Scientist: The target is a type II toxin-antitoxin system RelE/ParE family toxin from Myxococcota, and the binder is a nanobody.

Target sequence: MIVRFAPEARDAIREKRAWWENNRDKASSLFRDELREVVIKLRRAPREGQRYAVETGELVWRLLMPKTRTHVYYRIDAAGDVDVVTVWNAQGGTAPDFSP

Starting nanobody, the first incumbent: DVQLVESGGGLVQPGGSLRLSCAYSGSISDMAYMDWYRQAPGKERELVAGISRYAGSKADSTNYADSVKGRFTISRDSAKNTVYLQMNSLKPEDTAVYYCNAEMFIGETYTFYWGQGTQVTVSS

A model of the two together, with the target as the first chain:
């Protein structure tokens, strides 16, 4: 399966990577390690993620990166390929806006 | 396309030193993770050290496995397209095949590249 990252998702990943590598001395590789695991998971079994409530009628999925407290939000298209929409802080009580 | 070639492995006595090189061809993104992994016989491949640079930063960020911290140093010479692993105070437990790895976005996909590996043997 192909896993694609939207521009917003790639930007958010770059920002989180920089934060973890520069601010978490003993855990600087933690975000990279969890990102690798998520990419592998999405390539192999994207439907093992959590179905997320959809306001617009479009199904969105999410996976938790538990050590870095980050949700990965994604869609699965008709061909079974994965489109990662964004990454988002799991602790803040907020969710991304999925509106066009 | 990116190709990675490791060199510098060999046989060394305990307490000795080696410097591994990972020469790469092709374009490496500033956003790349570049790492050394190792795999001992009968064991899983494990991360040894990593080096990266966030776009817009002037400094490399480095990280190390606890088992090598203080003994191994990862560095990069961008002018030579090479990542190094300086290994000091080598122990028999460091015996493994060492692999260079790069991970980066290529367009919208996250891509992994691996070298072929170089053998390091620490034995008296």
């Amino acid at each position: 399966m192909i896993v694609r990252f939207a521009p917003e998702a790639r930007d958010a990943i770059r920002e989180k990577r920089a934060w973890w590598e520069n601010n978490r001395d003993k855990a600087s590789s933690l975000f990279r390690d969890e990102l690798r695991e998520v990419v592998i998971k999405l390539r192999r079994a994207p439907r093992e993620g959590q179905r997320y409530a959809v306001e617009t009628g479009e199904l969105v999925w999410r996976l938790l990166m538990p050590k870095t407290r980050t949700h990965v939000y994604y869609r699965i298209d008709a061909a079974g390929d994965v489109d990662v929409v964004t990454v988002w802080n799991a602790q803040g009580g907020t969710a991304p806006d999925f509106s066009p | 396309d990116v190709q990675l070639v490791e060199s510098g492995g060999g046989l060394v006595q305990p307490g000795g030193s080696l410097r591994l090189s990972c020469a790469y061809s092709g374009s490496i993104s500033d956003m790349a993770y570049m790492d050394w992994y190792r795999q001992a016989p009968g064991k899983e491949r494990e991360l040894v050290a990593g080096i990266s640079r966030y776009a817009g930063s002037k400094a490399d960020s480095t990280n190390y496995a606890d088992s090598v911290k203080g003994r191994f140093t990862i560095s990069r010479d961008s002018a030579k397209n090479t990542v190094y692993l300086q290994m000091n105070s080598l122990k028999p437990e460091d015996t493994a095949v060492y692999y260079c790895n790069a991970e980066m976005f290529i367009g919208e996909t996250y891509t992994f590249y691996w070298g072929q590996g170089t053998q390091v043997t620490v034995s008296s």

Colleague: The structures and every binding outcome here are computed; plausible as they may be, none has been measured.

Scientist: Determine whether binding rises after Y33F and Y54P.

Colleague: No, predicted binding falls, so the incumbent stays. Counting straight along the chain, Tyr33 is in the nanobody's CDR1 and lies against the target's Arg17 and Arg32. Phe33 keeps both and adds Glu21. Tyr54, in CDR2, rests on the target's Ala18; Pro54 shifts to Glu21. The binder's framework Asn63 also loses a hydrogen bond to Arg32. Proline offers less surface than tyrosine, which may contribute, but the two mutations can't be separated.

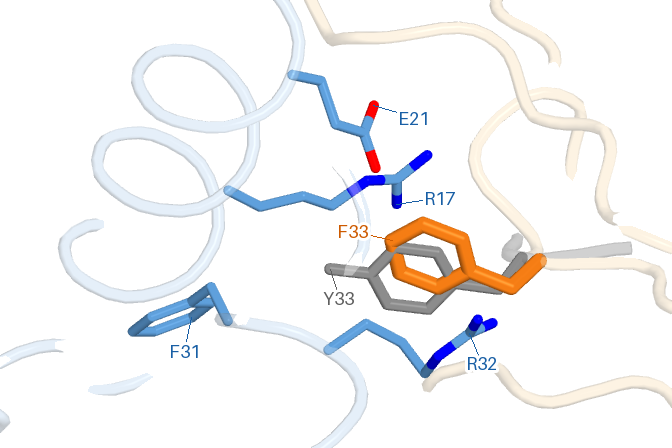
Y33F in close-up, with the old side chain gray, the new one orange, and target residues including Arg17, Glu21 and Arg32 blue. Dashes in these pictures mark polar contacts in a single prediction; the description keeps to bonds found in a majority of the models.

Scientist: I'd be thankful to know whether the variant with A32R, F105I and F112N gains or loses affinity relative to the incumbent.

Colleague: It loses affinity, by a large predicted margin, and is dropped. In the incumbent, Ala32 of CDR1 only grazes the target's Arg17. Two CDR3 phenylalanines do more: Phe105 sits on Phe5, Arg10 and Ile13, and Phe112 on Arg36, Val39 and Arg43. The model finds no reliable placement for the variant, so its new contacts can't be read. One likely problem is Arg32, which brings positive charge towards Arg17.

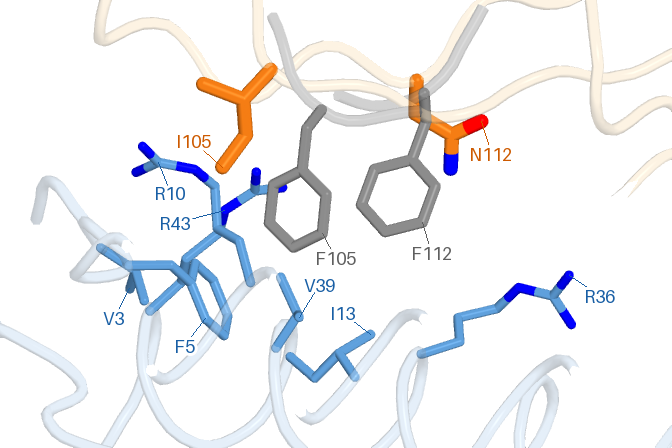
F105I and F112N laid onto the earlier design's pose, near target residues Phe5, Ile13, Arg36 and Val39.

Scientist: Next, say whether the set Y54F, E103S and F105M raises binding.

Colleague: It doesn't; it lowers predicted binding a great deal, and the incumbent holds. Tyr54 covers the target's Ala18, Glu103 in CDR3 forms a salt bridge with Arg36, and Phe105 fills its place against Phe5, Arg10 and Ile13. The variant's docking is again too uncertain to compare contacts. Ser103 has no charge to offer Arg36, which probably hurts, though the other two mutations may matter as much.

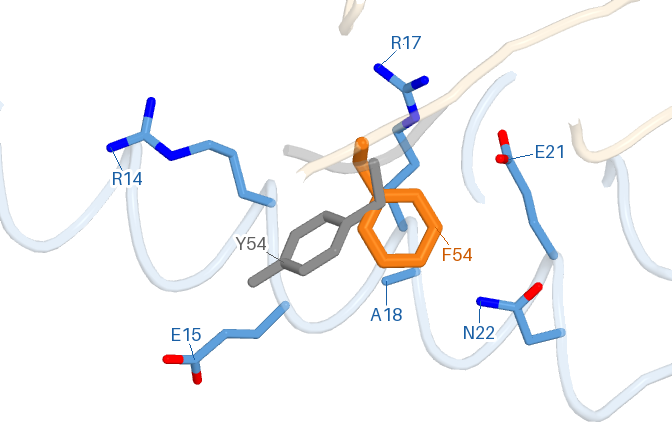
Y54F laid onto the earlier design's pose, with target residues Arg17, Ala18 and Glu21 among those drawn.

Scientist: Tell me whether Y33R, E108T and F112L together leave the binder better or worse than the incumbent.

Colleague: Worse, and by a wide margin in the predictions; none is kept. Tyr33 lies on Arg17 and Arg32. Glu108, in CDR3, rests on the target's Arg4 and pairs backbone to backbone with Phe5. Phe112 covers Arg36, Val39 and Arg43. No trustworthy pose emerges for the variant. Arg33 would put a positive charge where the target already has two, a plausible source of repulsion.

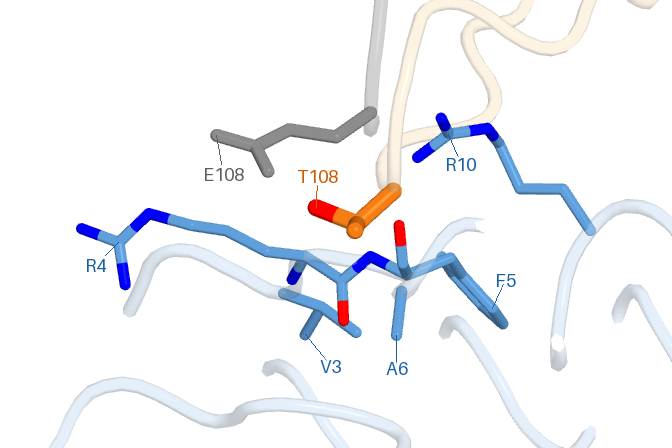
E108T laid onto the earlier design's pose, near target residues Arg4 and Phe5.

Scientist: Determine whether binding rises after Y33I, F105R and Y110F.

Colleague: No, it falls sharply by prediction, and the incumbent remains. Tyr110, another CDR3 residue, rests on the target's Leu35 and Val39, while its backbone hydrogen-bonds to Arg43. Tyr33 and Phe105 have the roles already described. The variant can't be placed with confidence. Arg105 is the likeliest suspect, since it swaps an aromatic ring for a positive charge close to the target's Arg10.

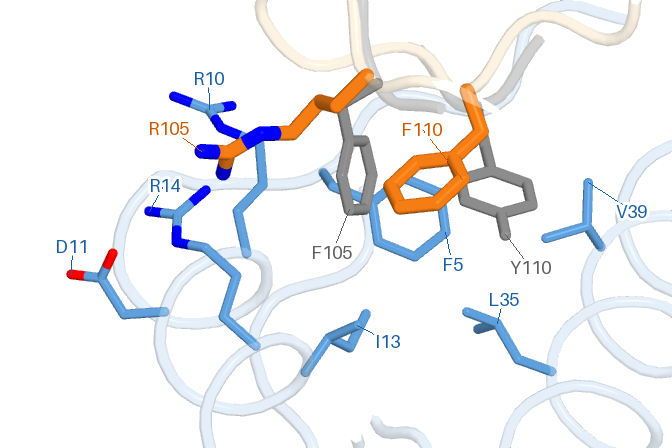
Y110F and F105R laid onto the earlier design's pose, near target residues Phe5, Arg10, Leu35 and Val39.

Scientist: Does the variant carrying Y33W, K58P and T109I gain or lose affinity relative to the incumbent?

Colleague: It gains affinity in the predictions, and all three mutations are carried forward. Trp33 keeps Arg17 but trades Arg32 for Arg14. In CDR3, Thr109 only brushes Ile2 and Val3, whereas Ile109 settles against Arg4. Position 58, in CDR2, has no steady contact before or after. Around them, the binder's Asp35 adds a salt bridge to Arg17, Tyr37 a hydrogen bond to Asp33, and Leu47 contact with Ser29. There are losses too, including hydrogen bonds from the backbone of Met31 to Arg17 and from Ser52 to Glu21. Larger side chains at 33 and 109 may account for some of the gain.

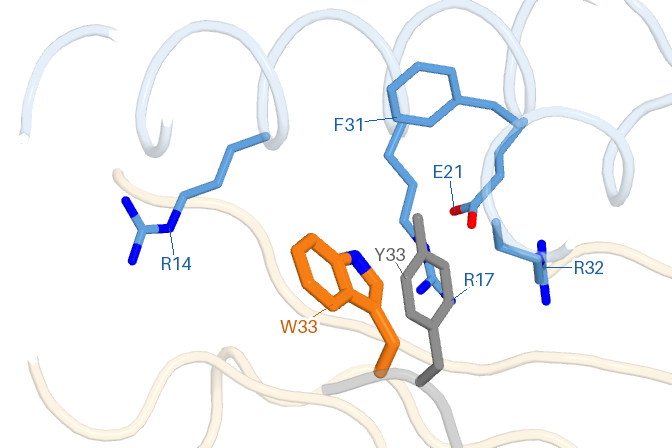
Y33W in close-up, with target residues Arg14, Arg17 and Arg32 among those drawn.

Scientist: Say whether D35N with Y54T raises binding.

Colleague: It doesn't; predicted binding drops, and the incumbent stays. Asp35, in CDR1, has salt bridges to the target's Arg17 and Arg32. Asn35 keeps only a hydrogen bond to Arg32, as expected when a negative charge is removed. Thr54 holds on to Tyr54's contacts, packing on Ala18 and hydrogen-bonding to Glu21. Trp33 gains Glu21 but leaves Arg14. The loss of charge at 35 fits the result, without proving that Y54T is harmless.

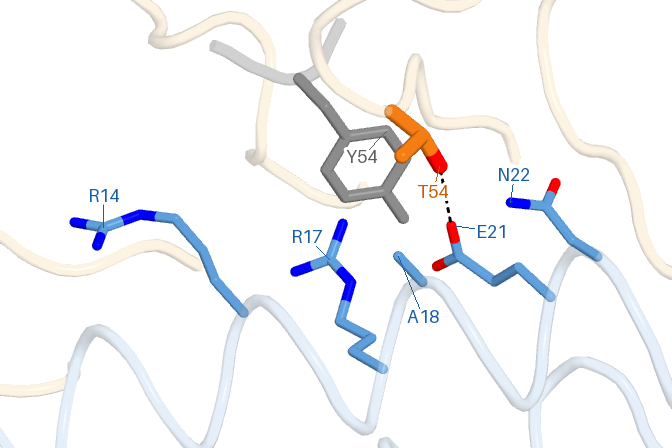
Y54T in close-up, with target residues Ala18 and Glu21 among those drawn.

Scientist: Is the binder better or worse than the incumbent with A55P, E103D and I106A?

Colleague: Better, according to the predictions, and the three join the incumbent. Pro55, in CDR2, now rests on the target's Arg14, which Ala55 doesn't steadily touch. Asp103 keeps the salt bridge to Arg36 and adds one to Arg17. Position 106, in CDR3, makes no steady contact either way. Asp35 and Asn101 both pick up Arg36, while framework Lys69 loses a salt bridge to Asp25. The extra pairing of opposite charges probably helps, but the round doesn't isolate any one mutation.

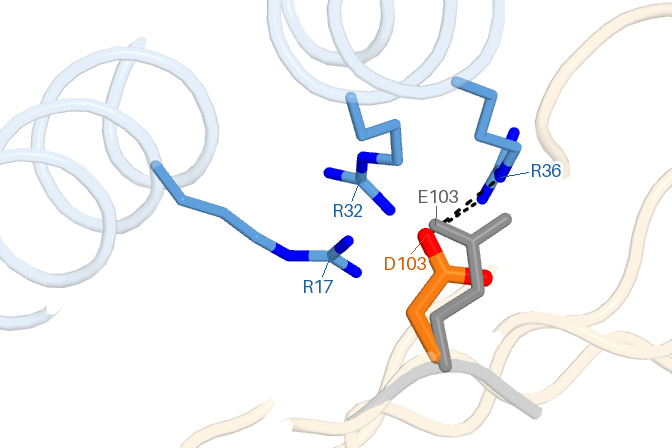
E103D in close-up, with target residues Arg17, Arg32 and Arg36.

Scientist: Determine whether binding rises after D30S and T111L.

Colleague: Yes, predicted binding rises, and both mutations are kept. The contacts offer little explanation. Position 30, in CDR1, has no steady contact with either residue, and Leu111, in CDR3, just grazes the target's Arg43 where Thr111 had nothing steady.

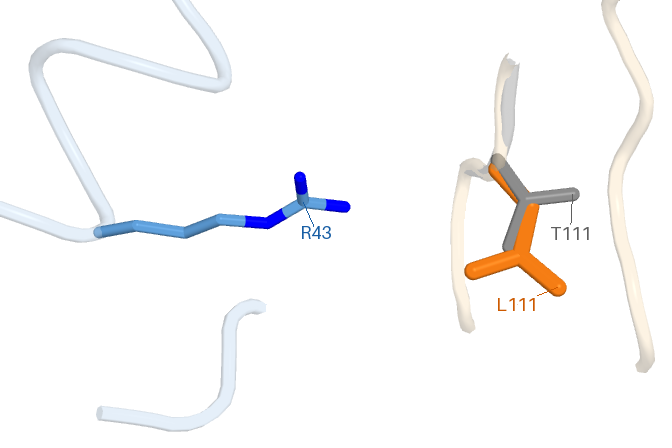
T111L in close-up, beside target residue Arg43.

Scientist: And with G107S and Y110H, does the variant gain or lose affinity relative to the incumbent?

Colleague: It loses affinity, heavily by prediction, so neither is adopted. Gly107, in CDR3, lightly touches the target's Arg10. Tyr110 now lies against Phe5 as well as Leu35 and Val39, with its backbone still bonded to Arg43. The variant has no dependable pose. Histidine is smaller and more polar than tyrosine, so it may suit that greasy patch less well.

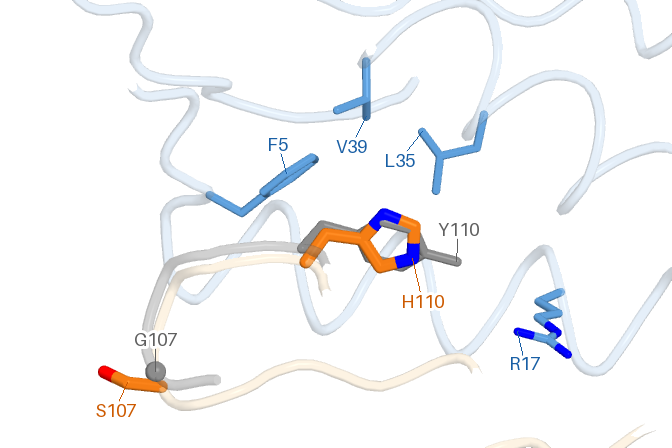
Y110H and G107S in close-up, with target residues Phe5, Leu35 and Val39 among those drawn.

Scientist: Say whether P55Q, N101D and F112H raise binding together.

Colleague: They don't; predicted binding falls far below the incumbent, which stands. Gln55 loses Pro55's contact with Arg14. Asp101, in CDR3, turns a hydrogen bond with Arg36 into a salt bridge, yet Asp35 loses its own bridge to that arginine. Phe112 covers Arg36, Val39 and Ile40; His112 keeps only Arg36, adding a hydrogen bond there. Losing the greasy contacts at 112 is a reasonable explanation, and the new charge at 101 doesn't rescue the set.

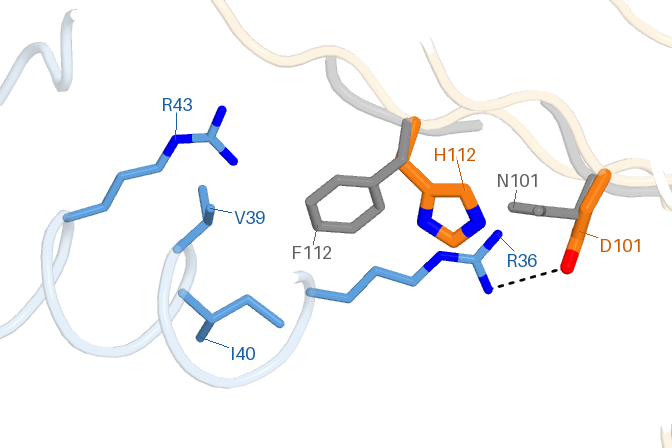
F112H and N101D in close-up, with target residues Arg36, Val39 and Ile40 among those drawn.

Scientist: Tell me whether D103E, I109L and Y110I leave the binder better or worse than the incumbent.

Colleague: Much worse, the predictions say, and all three are set aside. Glu103 keeps both salt bridges, to Arg17 and Arg36, but no longer packs on Arg36. Leu109 merely skims the strand where Ile109 rests on Arg4. Ile110 keeps Phe5, Val39 and the backbone bond to Arg43, but gives up Leu35. Asp35 also loses its bridge to Arg36. Ile110 has no aromatic ring, which may weaken the packing, though three changes at once blur the cause.

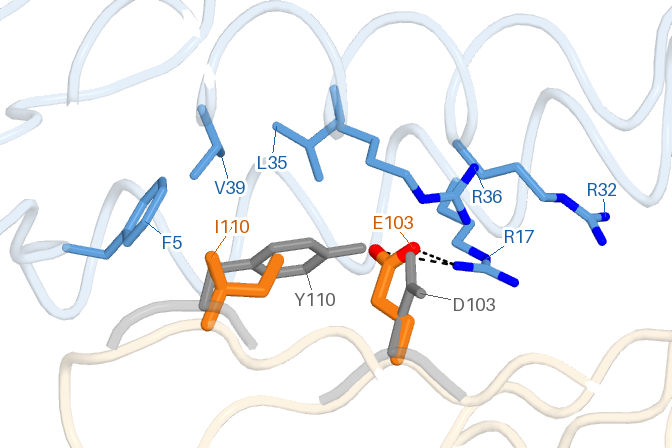
Y110I and D103E in close-up, with target residues Phe5, Arg17, Leu35 and Arg36 among those drawn.

Scientist: Determine whether binding rises after D35N and F112A.

Colleague: No, it falls a long way in the predictions, and the incumbent is unchanged. Asp35 has salt bridges to Arg17, Arg32 and Arg36 by this stage; Asn35 is left with one hydrogen bond, to Arg32. Ala112 has no steady contact, so Phe112's cover over Arg36, Val39 and Ile40 is gone. Asp103 loses its bridge to Arg17 too. Missing charge and missing bulk both fit the drop.

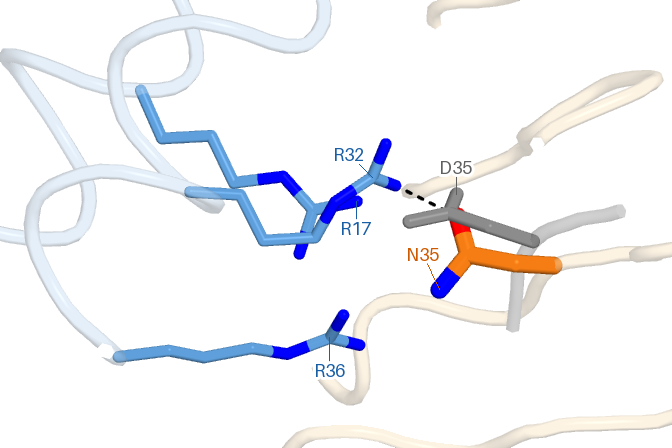
D35N in close-up, with target residues Arg17, Arg32 and Arg36.

Scientist: Does the Y54F and F105L variant gain or lose affinity relative to the incumbent?

Colleague: It loses affinity, again by a large predicted margin, and isn't kept. Tyr54 packs on Ala18 and hydrogen-bonds to that residue's backbone and to Glu21. Phe54 keeps the packing but, lacking the hydroxyl, loses both bonds. Leu105 still reaches Phe5, Arg10 and Ile13. Asp103 gains a bridge to Arg32 as Asp35 loses one to Arg36. The missing hydroxyl is a likely factor, though Leu105's lack of a ring may count too.

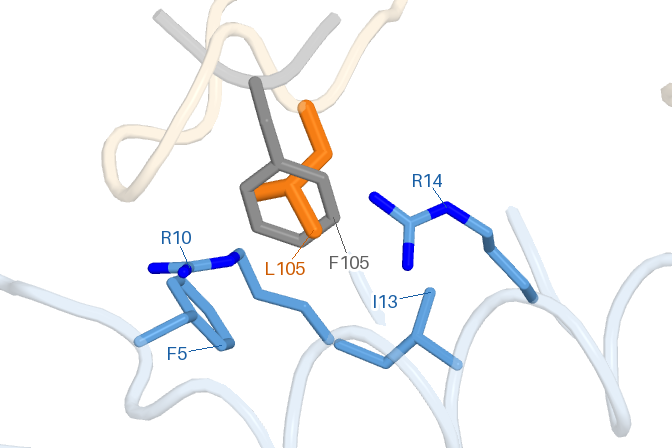
F105L in close-up, with target residues Phe5, Arg10 and Ile13 among those drawn.

Scientist: Say whether S52R, Y54P and F112M raise binding.

Colleague: They don't; predicted binding is far lower, and the incumbent carries on. Ser52, in CDR2, now only skims Arg17 and Glu21, and Arg52 does little more against Ala18 and Glu21. Pro54 loses every steady contact Tyr54 had. Met112 keeps Arg36 and Val39 but not Ile40. The emptied position 54 is the clearest loss, though not a proven cause.

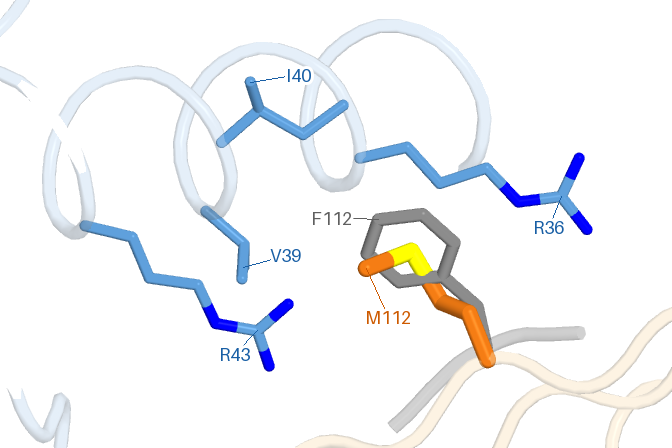
F112M in close-up, with target residues Arg36, Val39 and Ile40 among those drawn.

Scientist: Is the binder better or worse than the incumbent with S52G and D103E?

Colleague: Worse, by a wide predicted margin, so both are rejected. Gly52 has no steady contact. Glu103 keeps Arg36 but loses the bridge to Arg17, and Asp35 and Asn101 both let go of Arg36. Glutamate has the same charge as aspartate but is longer, so size may matter here.

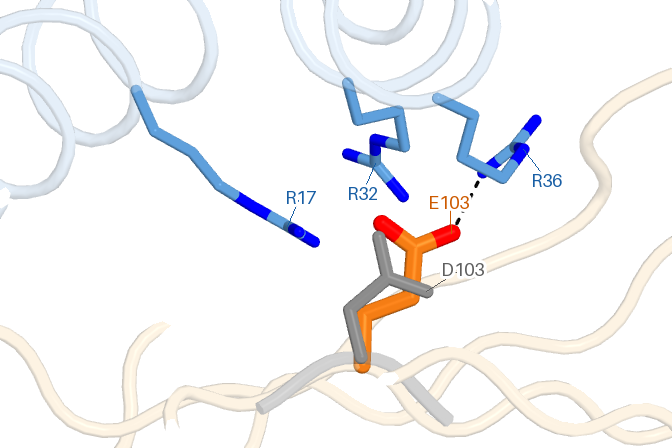
D103E in close-up, with target residues Arg17, Arg32 and Arg36.

Scientist: Which design stands at the end?

Colleague: The one from the D30S and T111L round, which also carries Y33W, K58P, T109I, A55P, E103D and I106A. It is predicted to bind far better than the start.

Final sequence: DVQLVESGGGLVQPGGSLRLSCAYSGSISSMAWMDWYRQAPGKERELVAGISRYPGSPADSTNYADSVKGRFTISRDSAKNTVYLQMNSLKPEDTAVYYCNADMFAGEIYLFYWGQGTQVTVSS

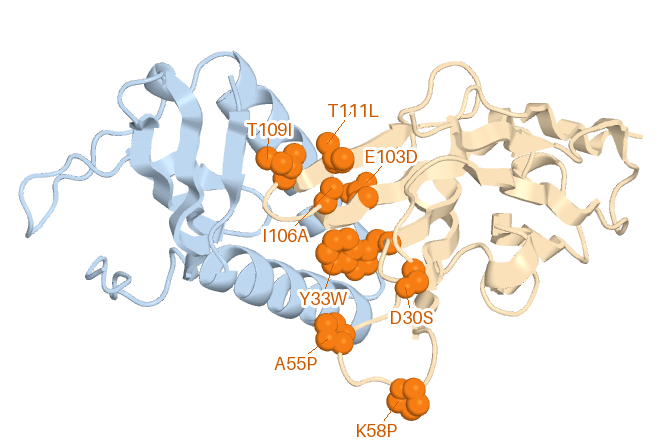
The whole final complex, with the target pale blue, the binder pale orange, and side chains that differ from the start as orange spheres.

Scientist: What does this target want from a binder?

Colleague: The predictions favor negative charge facing its arginines. Asp35 and Asp103 meet Arg17 and Arg36, with Asp35 also reaching Arg32. Both rounds with Asn35 lose, as do the round with Ser103 and both that return Glu103 to the improved design.

CDR3 also needs aromatic side chains: Phe105 against Phe5, Arg10 and Ile13, Tyr110 against Phe5, Leu35 and Val39, and Phe112 over Arg36, Val39 and Ile40. Every replacement tried at these three sits in a losing round, always with other mutations, so the individual costs are unknown.

At 33, tryptophan appears in a winning round, while phenylalanine, arginine and isoleucine appear only in losing ones. Tyr54 is best left alone, as its packing and hydrogen bonds suit Ala18 and Glu21. Pro55 and Ile109 look useful beside Arg14 and Arg4, with the same doubt about shared credit.

What to avoid is added positive charge against this arginine-rich face: the rounds bringing arginine to 32, 33, 52 or 105 all lose badly, though never with arginine as the only change.